The binder covered a patch of aminodeoxychorismate lyase from Actinomycetes where helices and adjoining loops present nonpolar side chains among charged ones.

Target sequence: MSALLVVVVSAEGRAPAVVGVDEPVVAADDLGLTRGDGCFEGLRLVRGAAGAPGAVTVPNLEAHLARLQRSARSLDLPDDPAPWARALDAAAQQWAEGHPEHHEAAVKLSVTRGRPAPAGEAPQPTVLVTVSALDAGSSRARRDGVSVASMTRGYGPEAFAGAPWLLGGVKTLSYAVHTAAQREAARRGADDALFTAADGSLLEAPTASVLWVPGPGELRTVAQGDNGILGSTTQHLLFDRARRAGWRAEETDGTLADLRAAQVVLLTSAVRGPVRVVRLDGEPVSQHPAAASLTAELQELAGF

Starting minibinder, 65 residues: MSKDDDSPLSEEAILVVLKIKLRSKFGGKDYDSDEAYAVIDELLPDESEEVKKEVLKKYEEFLKQ

Here is the predicted structure of the unmutated complex.
């Protein structure tokens, strides 16, 4: 369990404010709480990456704000990123000044629909930024890899076609299915879940994209589209950098058999970065002799 | 505010992002207008030189607050 280090909140039209980490910050009728009606971004703070004393980097900041803007737009929420950027800036500054012992931290930037608006009035979102210590599990996963258990998402690979109300590709606060899947993976002795569509085609992990290296210099991930998976900011950054480094990086359809045949299988997310999958459904994967060196190369390209 | 569908950020959002990026790069050390412009150029690679210079002017005003 990671320590909560900084909390910044903006609600009911107020400017962002740093508050005590134990202070209650969400109204009991906030629709983010009562309905999961909102969106979020997970990102990180890194100390000293720029080399100047007191420097704090927010990796991939523009991509995170752009994705949050698309999520807010899909939810018919105000989509001006200025309030979000202000809250994030306040949180980063408080962390930089108050927590010098931490080199890295996890950030969750959440935007809710707020409290129910009076008829005819625009929503007044709650903006909430939390900064938490990076947990030891993330460091272990980067070093040692993770195990995954596959399970169905229950829908076909085109379930989101023509159905914008299903919110495919939108990072909503409605994460109960994702956390239930992670609990089921734990019951099976795995570190995380990996979703497949009803026809067995690959989708994504609850909080990460899946990547695989089918052969030398080849990098793959599942194509976003009518399957409703999230467009991953870390995967996009990694693929751009890998291409410049000579990789053939492509988005395509995939199967569990593709993962079992791959030289290395990875999960990737904005806080943890790329991590090697060492077991899939109890069986070893990523068994190529180069798997560890390929993982390290891809981690470095992603900025981890 | 611009109505261009290609613009990723509002003017105020751009200024706050610049503050974050300049703090990341310089960590509280002084920097000159050319150094700030370089960060603006990276952030807004598709904008005209005139727009980037206006952003720099507005950023310098933003810092006085």
């Amino acid at each position: 369990m990671s320590a909560l280090l900084v909390v910044v909140v903006s609600a009911e039209g107020r400017a962002p404010a740093v508050v005590g980490v134990d202070e209650p910050v969400v109204a009991a009728d906030d629709l983010g709480l009562t309905r999961g009606d909102g969106c979020f971004e997970g990102l990180r703070l890194v100390r000293g990456a720029a080399g100047a004393p007191g420097a704090v980097t927010v990796p991939n900041l523009e991509a995170h704000l752009a994705r949050l803007q698309r999520s807010a737009r899909s939810l018919d929420l105000p989509d001006d990123p200025a309030p979000w950027a202000r809250a994030l800036d306040a949180a980063a500054q408080q962390w930089a000044e108050g927590h010098p012992e931490h080199h890295e931290a996890a950030v969750k930037l959440s935007v809710t629909r707020g409290r129910p608006a009076p008829a005819g009035e625009a929503p007044q979102p709650t903006v909430l930024v939390t900064v938490s210590a990076l947990d030891a599990g993330s460091s272990r996963a980067r070093r040692d890899g993770v195990s995954v258990a596959s399970m169905t998402r229950g829908y076909g690979p085109e379930a989101f076609a023509g159905a914008p109300w299903l919110l495919g590709g939108v990072k909503t606060l409605s994460y109960a299915v994702h956390t239930a899947a992670q609990r089921e993976a734990a019951r099976r002795g795995a570190d995380d879940a990996l979703f497949t569509a009803a026809d067995g085609s690959l989708l994504e992990a609850p909080t990460a994209s899946v990547l695989w290296v089918p052969g030398p210099g080849e990098l793959r991930t599942v194509a976003q589209g009518d399957n409703g998976i999230l467009g991953s900011t870390t995967q996009h950054l990694l693929f751009d950098r890998a291409r410049r480094a000579g990789w053939r990086a492509e988005e395509t359809d995939g199967t569990l058999a593709d993962l079992r045949a791959a030289q290395v299988v990875l999960l990737t997310s904005a806080v943890r970065g790329p991590v090697r999958v060492v077991r899939l459904d109890g069986e070893p994967v990523s068994q190529h002799p180069a798997a560890a060196s390929l993982t390290a190369e891809l981690q470095e390209l992603a900025g981890f | 505010m611009s109505k261009d569908d290609d613009s990723p950020l509002s003017e105020e959002a751009i200024l706050v992002v610049l503050k974050i990026k300049l703090r990341s790069k310089f960590g509280g050390k002084d920097y000159d207008s050319d150094e700030a412009y370089a960060v603006i150029d990276e952030l807004l690679p598709d904008e005209s030189e005139e727009v980037k210079k206006e952003v720099l002017k507005k950023y310098e005003e933003f810092l006085k607050q």

The binder's first helix made most of the contacts, reaching from target P81 and A82 past L61 and D89 to T57. Nothing was assayed: all structures and effects on binding were model predictions. Each mutant was compared with the parent sequence, the best design so far, and only improvements were carried forward.

## Positions 16 and 43

With V to Q at position 16 and L to N at position 43 in place, predicted binding fell. Q16 still lay against target A85 and R86, but N43, in the second helix, nearly lost target E62. Both mutations made nonpolar side chains polar, and either could have been responsible.

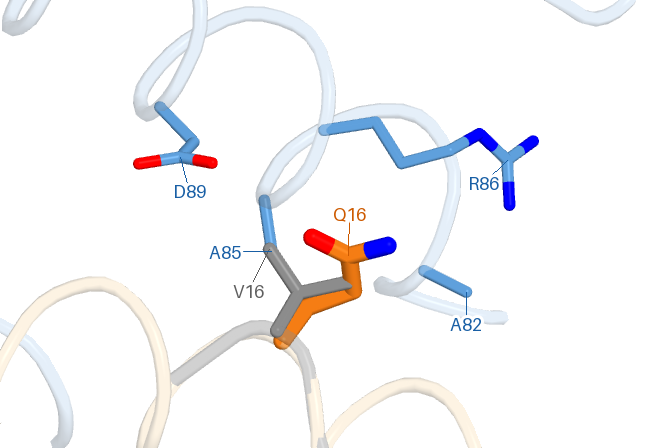
V to Q at position 16 (old side chain gray, new orange), with target A85 and R86 (blue). Here and below, any dashes link polar atoms that lie close in one sampled model; the discussion ignores those that don't recur across predictions.

## Positions 13 and 43

Next to the parent sequence, the mutant with A to N at position 13 and L to K at position 43 was predicted to bind far worse. A13 had rested on target P81 and A82, and L43 on target E62. The mutant could not be placed reliably, leaving its contacts unknown.

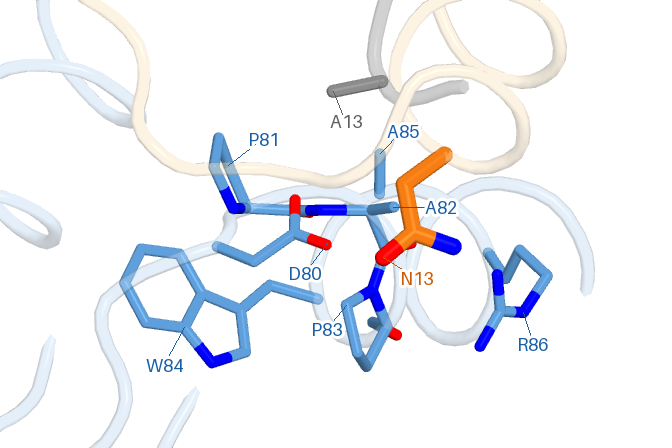
A to N at position 13, overlaid on the parent's pose, with target P81 and A82.

## Position 43

With L to I at position 43, estimated affinity was close to the parent's. Isoleucine only grazed target E62, which leucine had packed against, while binder V17 gained contact there. Close packing from position 43 seemed dispensable, but the mutation was not kept.

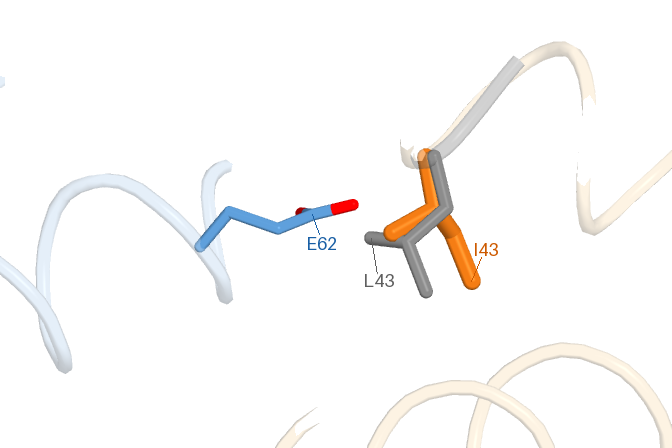
L to I at position 43, with target E62.

## Position 24

According to the structural model, S to D at position 24 decreased binding. Serine had hydrogen-bonded to target T57. Aspartate did too, adding a bond to that residue's backbone and packing against target V56 and T57. These gains did not explain the loss; partly burying a charge may have outweighed them.

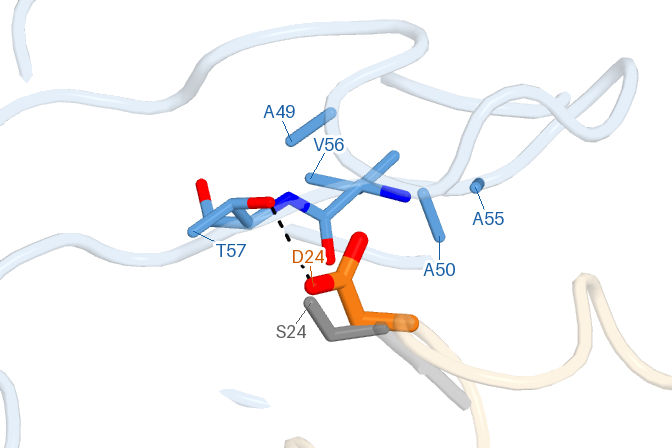
S to D at position 24, with target V56 and T57.

## Position 20

With I to R at position 20 in place, predicted binding fell sharply. Isoleucine had lain against target L61 and D89, and no dependable complex emerged with arginine. Although arginine can pair with aspartate, its charge probably suited the nonpolar surface of L61 poorly.

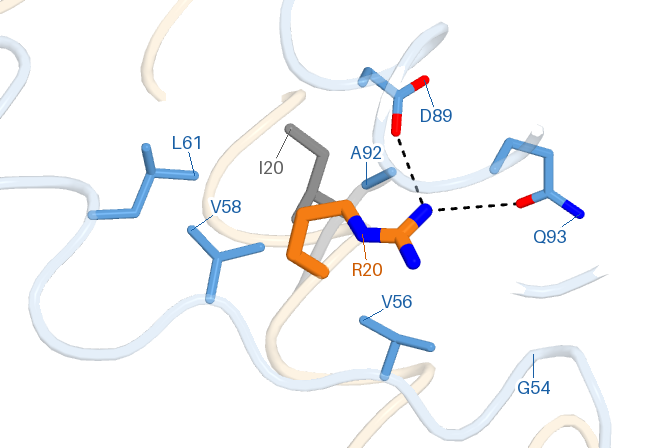
I to R at position 20, with target V58, L61 and D89.

## Positions 17 and 43

Compared with the parent sequence, the mutant with V to Q at position 17 and L to W at position 43 was expected to bind far worse. The old residues had touched target L61 and E62, respectively; the new arrangement was uncertain. Polarity beside L61, bulk beside E62, or both may have interfered.

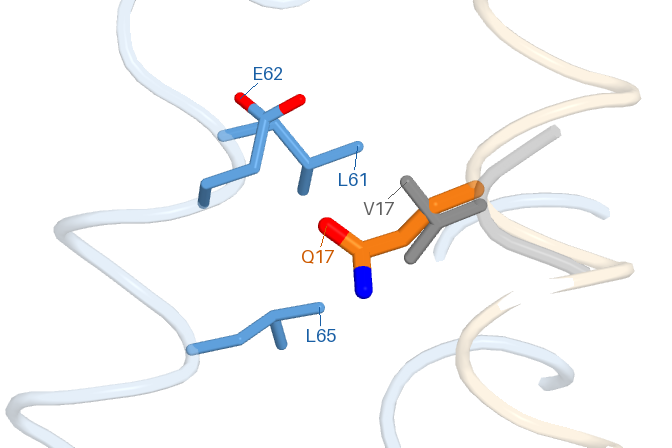
V to Q at position 17, with target L61, E62 and L65.

## Positions 20 and 21

For I to M at position 20 with K to L at position 21, estimated affinity was far below the parent's. I20 had contacted target L61 and D89, while K21 had formed a salt bridge with target E62, which leucine cannot do. The model found no convincing placement, and this mutant could not separate the two effects.

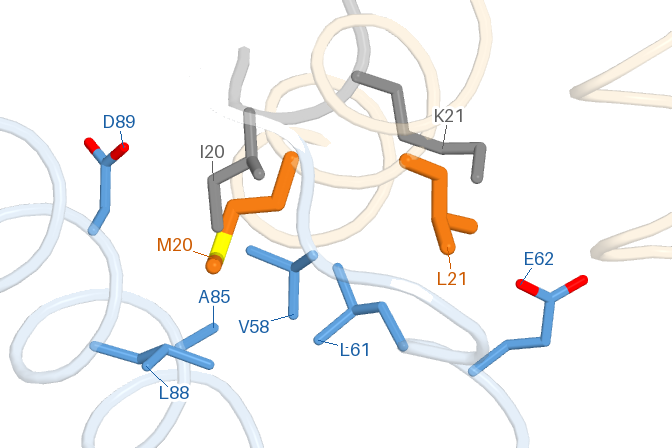
I to M at position 20 and K to L at position 21, with target L61, E62 and D89.

## Positions 19 and 20

In the model, K to N at position 19 with I to L at position 20 greatly decreased binding. No trustworthy structure resulted. Losing the salt bridge from K19 to target D89 was one plausible cause, and reshaping the side chain against target L61 was another.

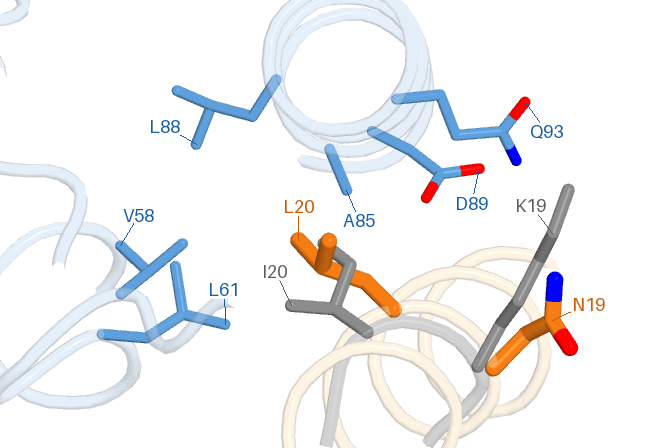
K to N at position 19 and I to L at position 20, with target L61 and D89.

## Positions 27 and 43

With G to S at position 27 and L to V at position 43 in place, predicted binding stayed about level. Like glycine, S27 merely brushed the target loop around P53. V43 loosened contact with target E62 as binder V17 picked it up. Neither mutation was retained.

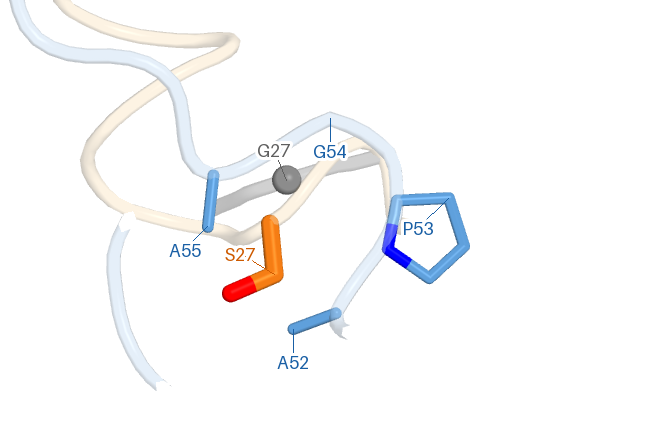
G to S at position 27, with target A52, P53, G54 and A55.

## Position 25

Next to the parent sequence, the mutant with K to Y at position 25 was predicted to bind worse. Lysine had skimmed target A50 and A52, whereas tyrosine made no lasting contact. Binder A13 and K21 lost packing against target A82 and E62, respectively, suggesting an indirect effect on how the helix sat.

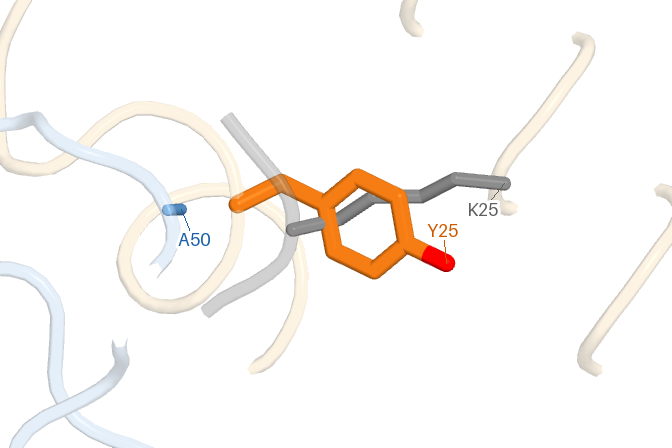
K to Y at position 25, with target A50.

## Positions 12 and 16

For E to W at position 12 with V to N at position 16, affinity was estimated to be far lower than the parent's. The binder's placement became uncertain. Tryptophan could not reproduce E12's salt bridge with target R86, and asparagine replaced a nonpolar contact with target A85 and R86; either might have mattered.

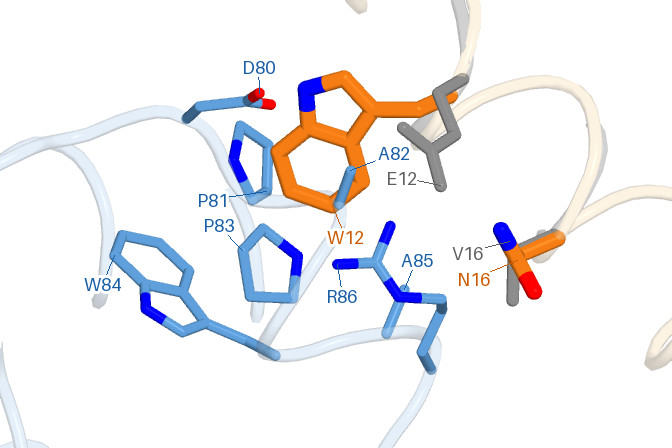
E to W at position 12 and V to N at position 16, overlaid on the parent's pose, with target A82, A85 and R86.

## Position 13

According to the model, A to K at position 13 sharply decreased binding. Alanine had sat against target P81 and A82, and lysine gave no reliable complex. The helix probably approached too closely here to accommodate a long, charged side chain.

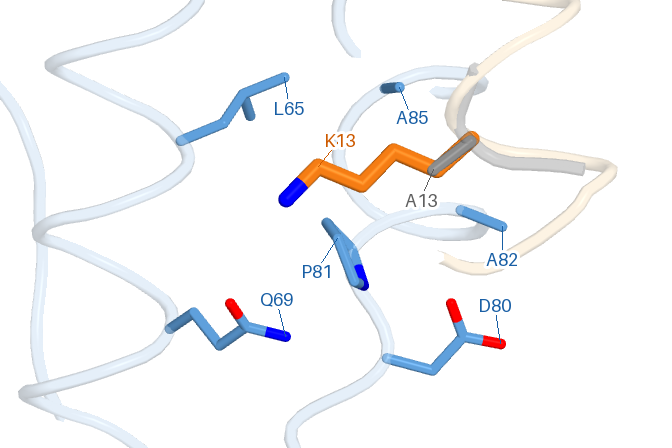
A to K at position 13, overlaid on the parent's pose, with target P81 and A82.

## Positions 16 and 20

With V to Y at position 16 and I to E at position 20 in place, computed binding fell steeply. The new contacts could not be established. Tyrosine may have crowded valine's site on target A85 and R86, while glutamate may have been repelled by target D89, which isoleucine had touched.

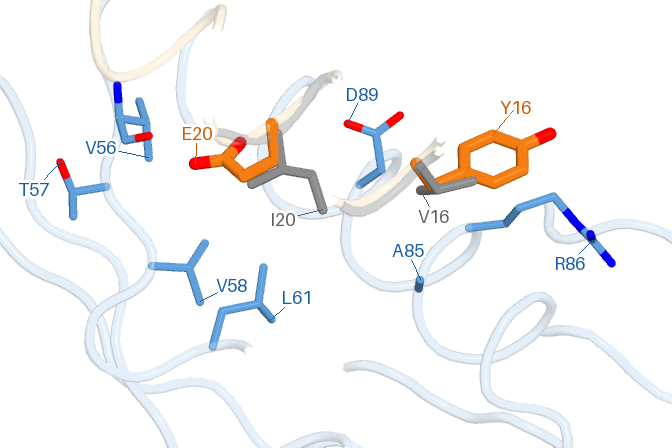
V to Y at position 16 and I to E at position 20, overlaid on the parent's pose, with target L61, A85 and D89.

## Position 23

Relative to the parent sequence, the mutant with R to L at position 23 was predicted to bind worse. Arginine's salt bridge with target D89 gave way to glancing contacts with target A55 and Q93. A new hydrogen bond from binder K29 to the backbone of target G51 apparently did not compensate.

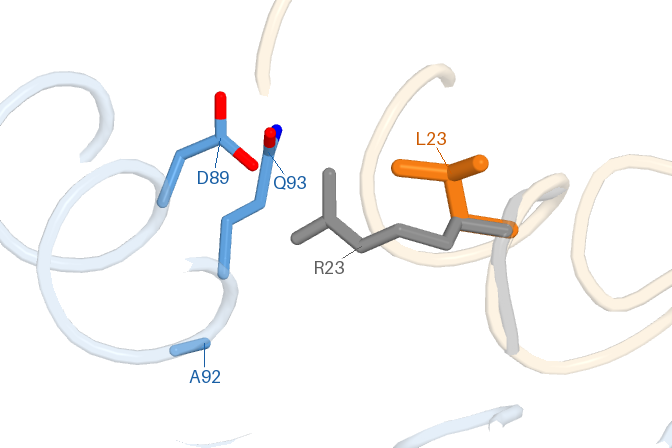
R to L at position 23, with target D89 and Q93.

## Positions 20 and 32

For I to M at position 20 with D to T at position 32, estimated affinity was higher than the parent's. Flexible, nonpolar methionine kept the contacts with target L61 and D89 and also reached L88. Loop position 32 had no consistent target contact before or after. Elsewhere, binder D6 gained a salt bridge with target R70, binder S24 packed against target T57, and the backbones of binder G28 and target P53 formed a hydrogen bond.

Methionine offered the more direct explanation, but neither mutation was tested alone. Its presence here also cast suspicion on K to L at position 21 in the earlier pairing. Both M20 and T32 entered the parent sequence.

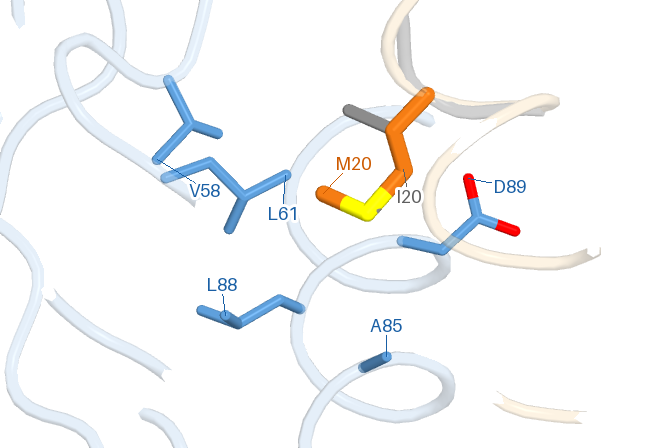
I to M at position 20, with target L61, L88 and D89.

## Position 9

According to the structural model, L to W at position 9 increased binding over the new parent. In this binder loop, leucine had packed only against target P81. Tryptophan also reached target E62 and L65 and hydrogen-bonded to Q69, so its broad ring and NH group probably both helped. Binder M1 gained contact with target E62, while binder V17 lost target L61. The mutation was kept.

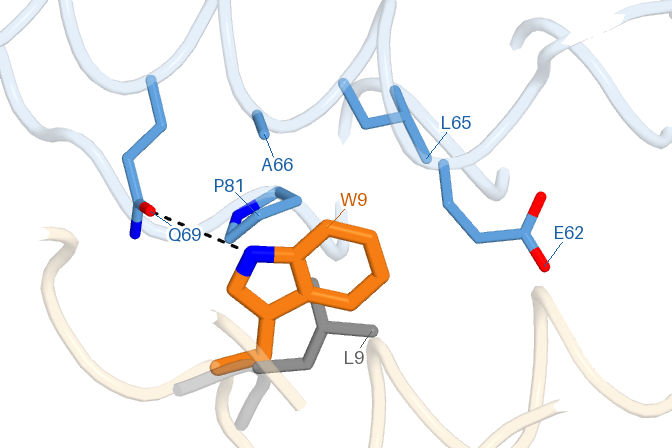
L to W at position 9, with target E62, L65, Q69 and P81.

## What the predictions favored

The best design carried W9, M20 and T32 and was predicted to bind far better than the start, with a confidently modelled interface.

Final sequence: MSKDDDSPWSEEAILVVLKMKLRSKFGGKDYTSDEAYAVIDELLPDESEEVKKEVLKKYEEFLKQ

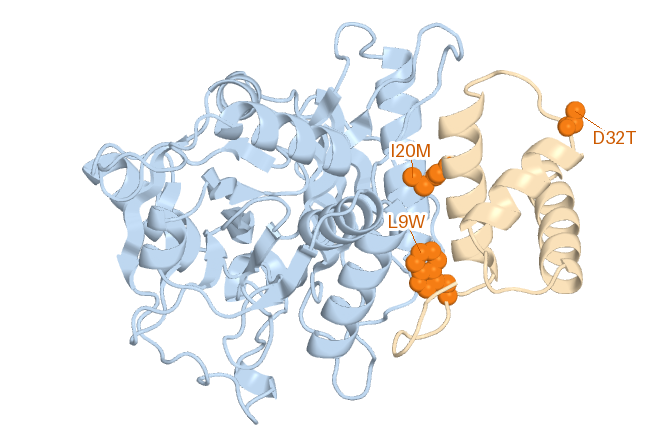
The final complex, with the target pale blue, the binder pale orange and the changed side chains as orange spheres.

The predictions favored a nonpolar stripe along the binder's first helix: small A13 against target P81 and A82, V16 against target A85 and R86, and M20 against target L61 and L88. Aromatic W9 extended that coverage to target L65. Complementary charges flanked the stripe, pairing binder E12 with target R86, binder K19 and R23 with target D89, and binder K21 with target E62. Neutral S24 supplied a hydrogen bond to target T57. Preferences at binder positions 12, 16, 19 and 21, and for methionine at 20, were less certain because they came from paired mutations.

On the binder, the predictions argued against lysine at 13, arginine at 20, aspartate at 24, tyrosine at 25 and leucine at 23. Position 43 tolerated isoleucine or valine. Overall, they favored extending nonpolar contact where there was room, keeping charge out of the central stripe and preserving the salt bridges beside it.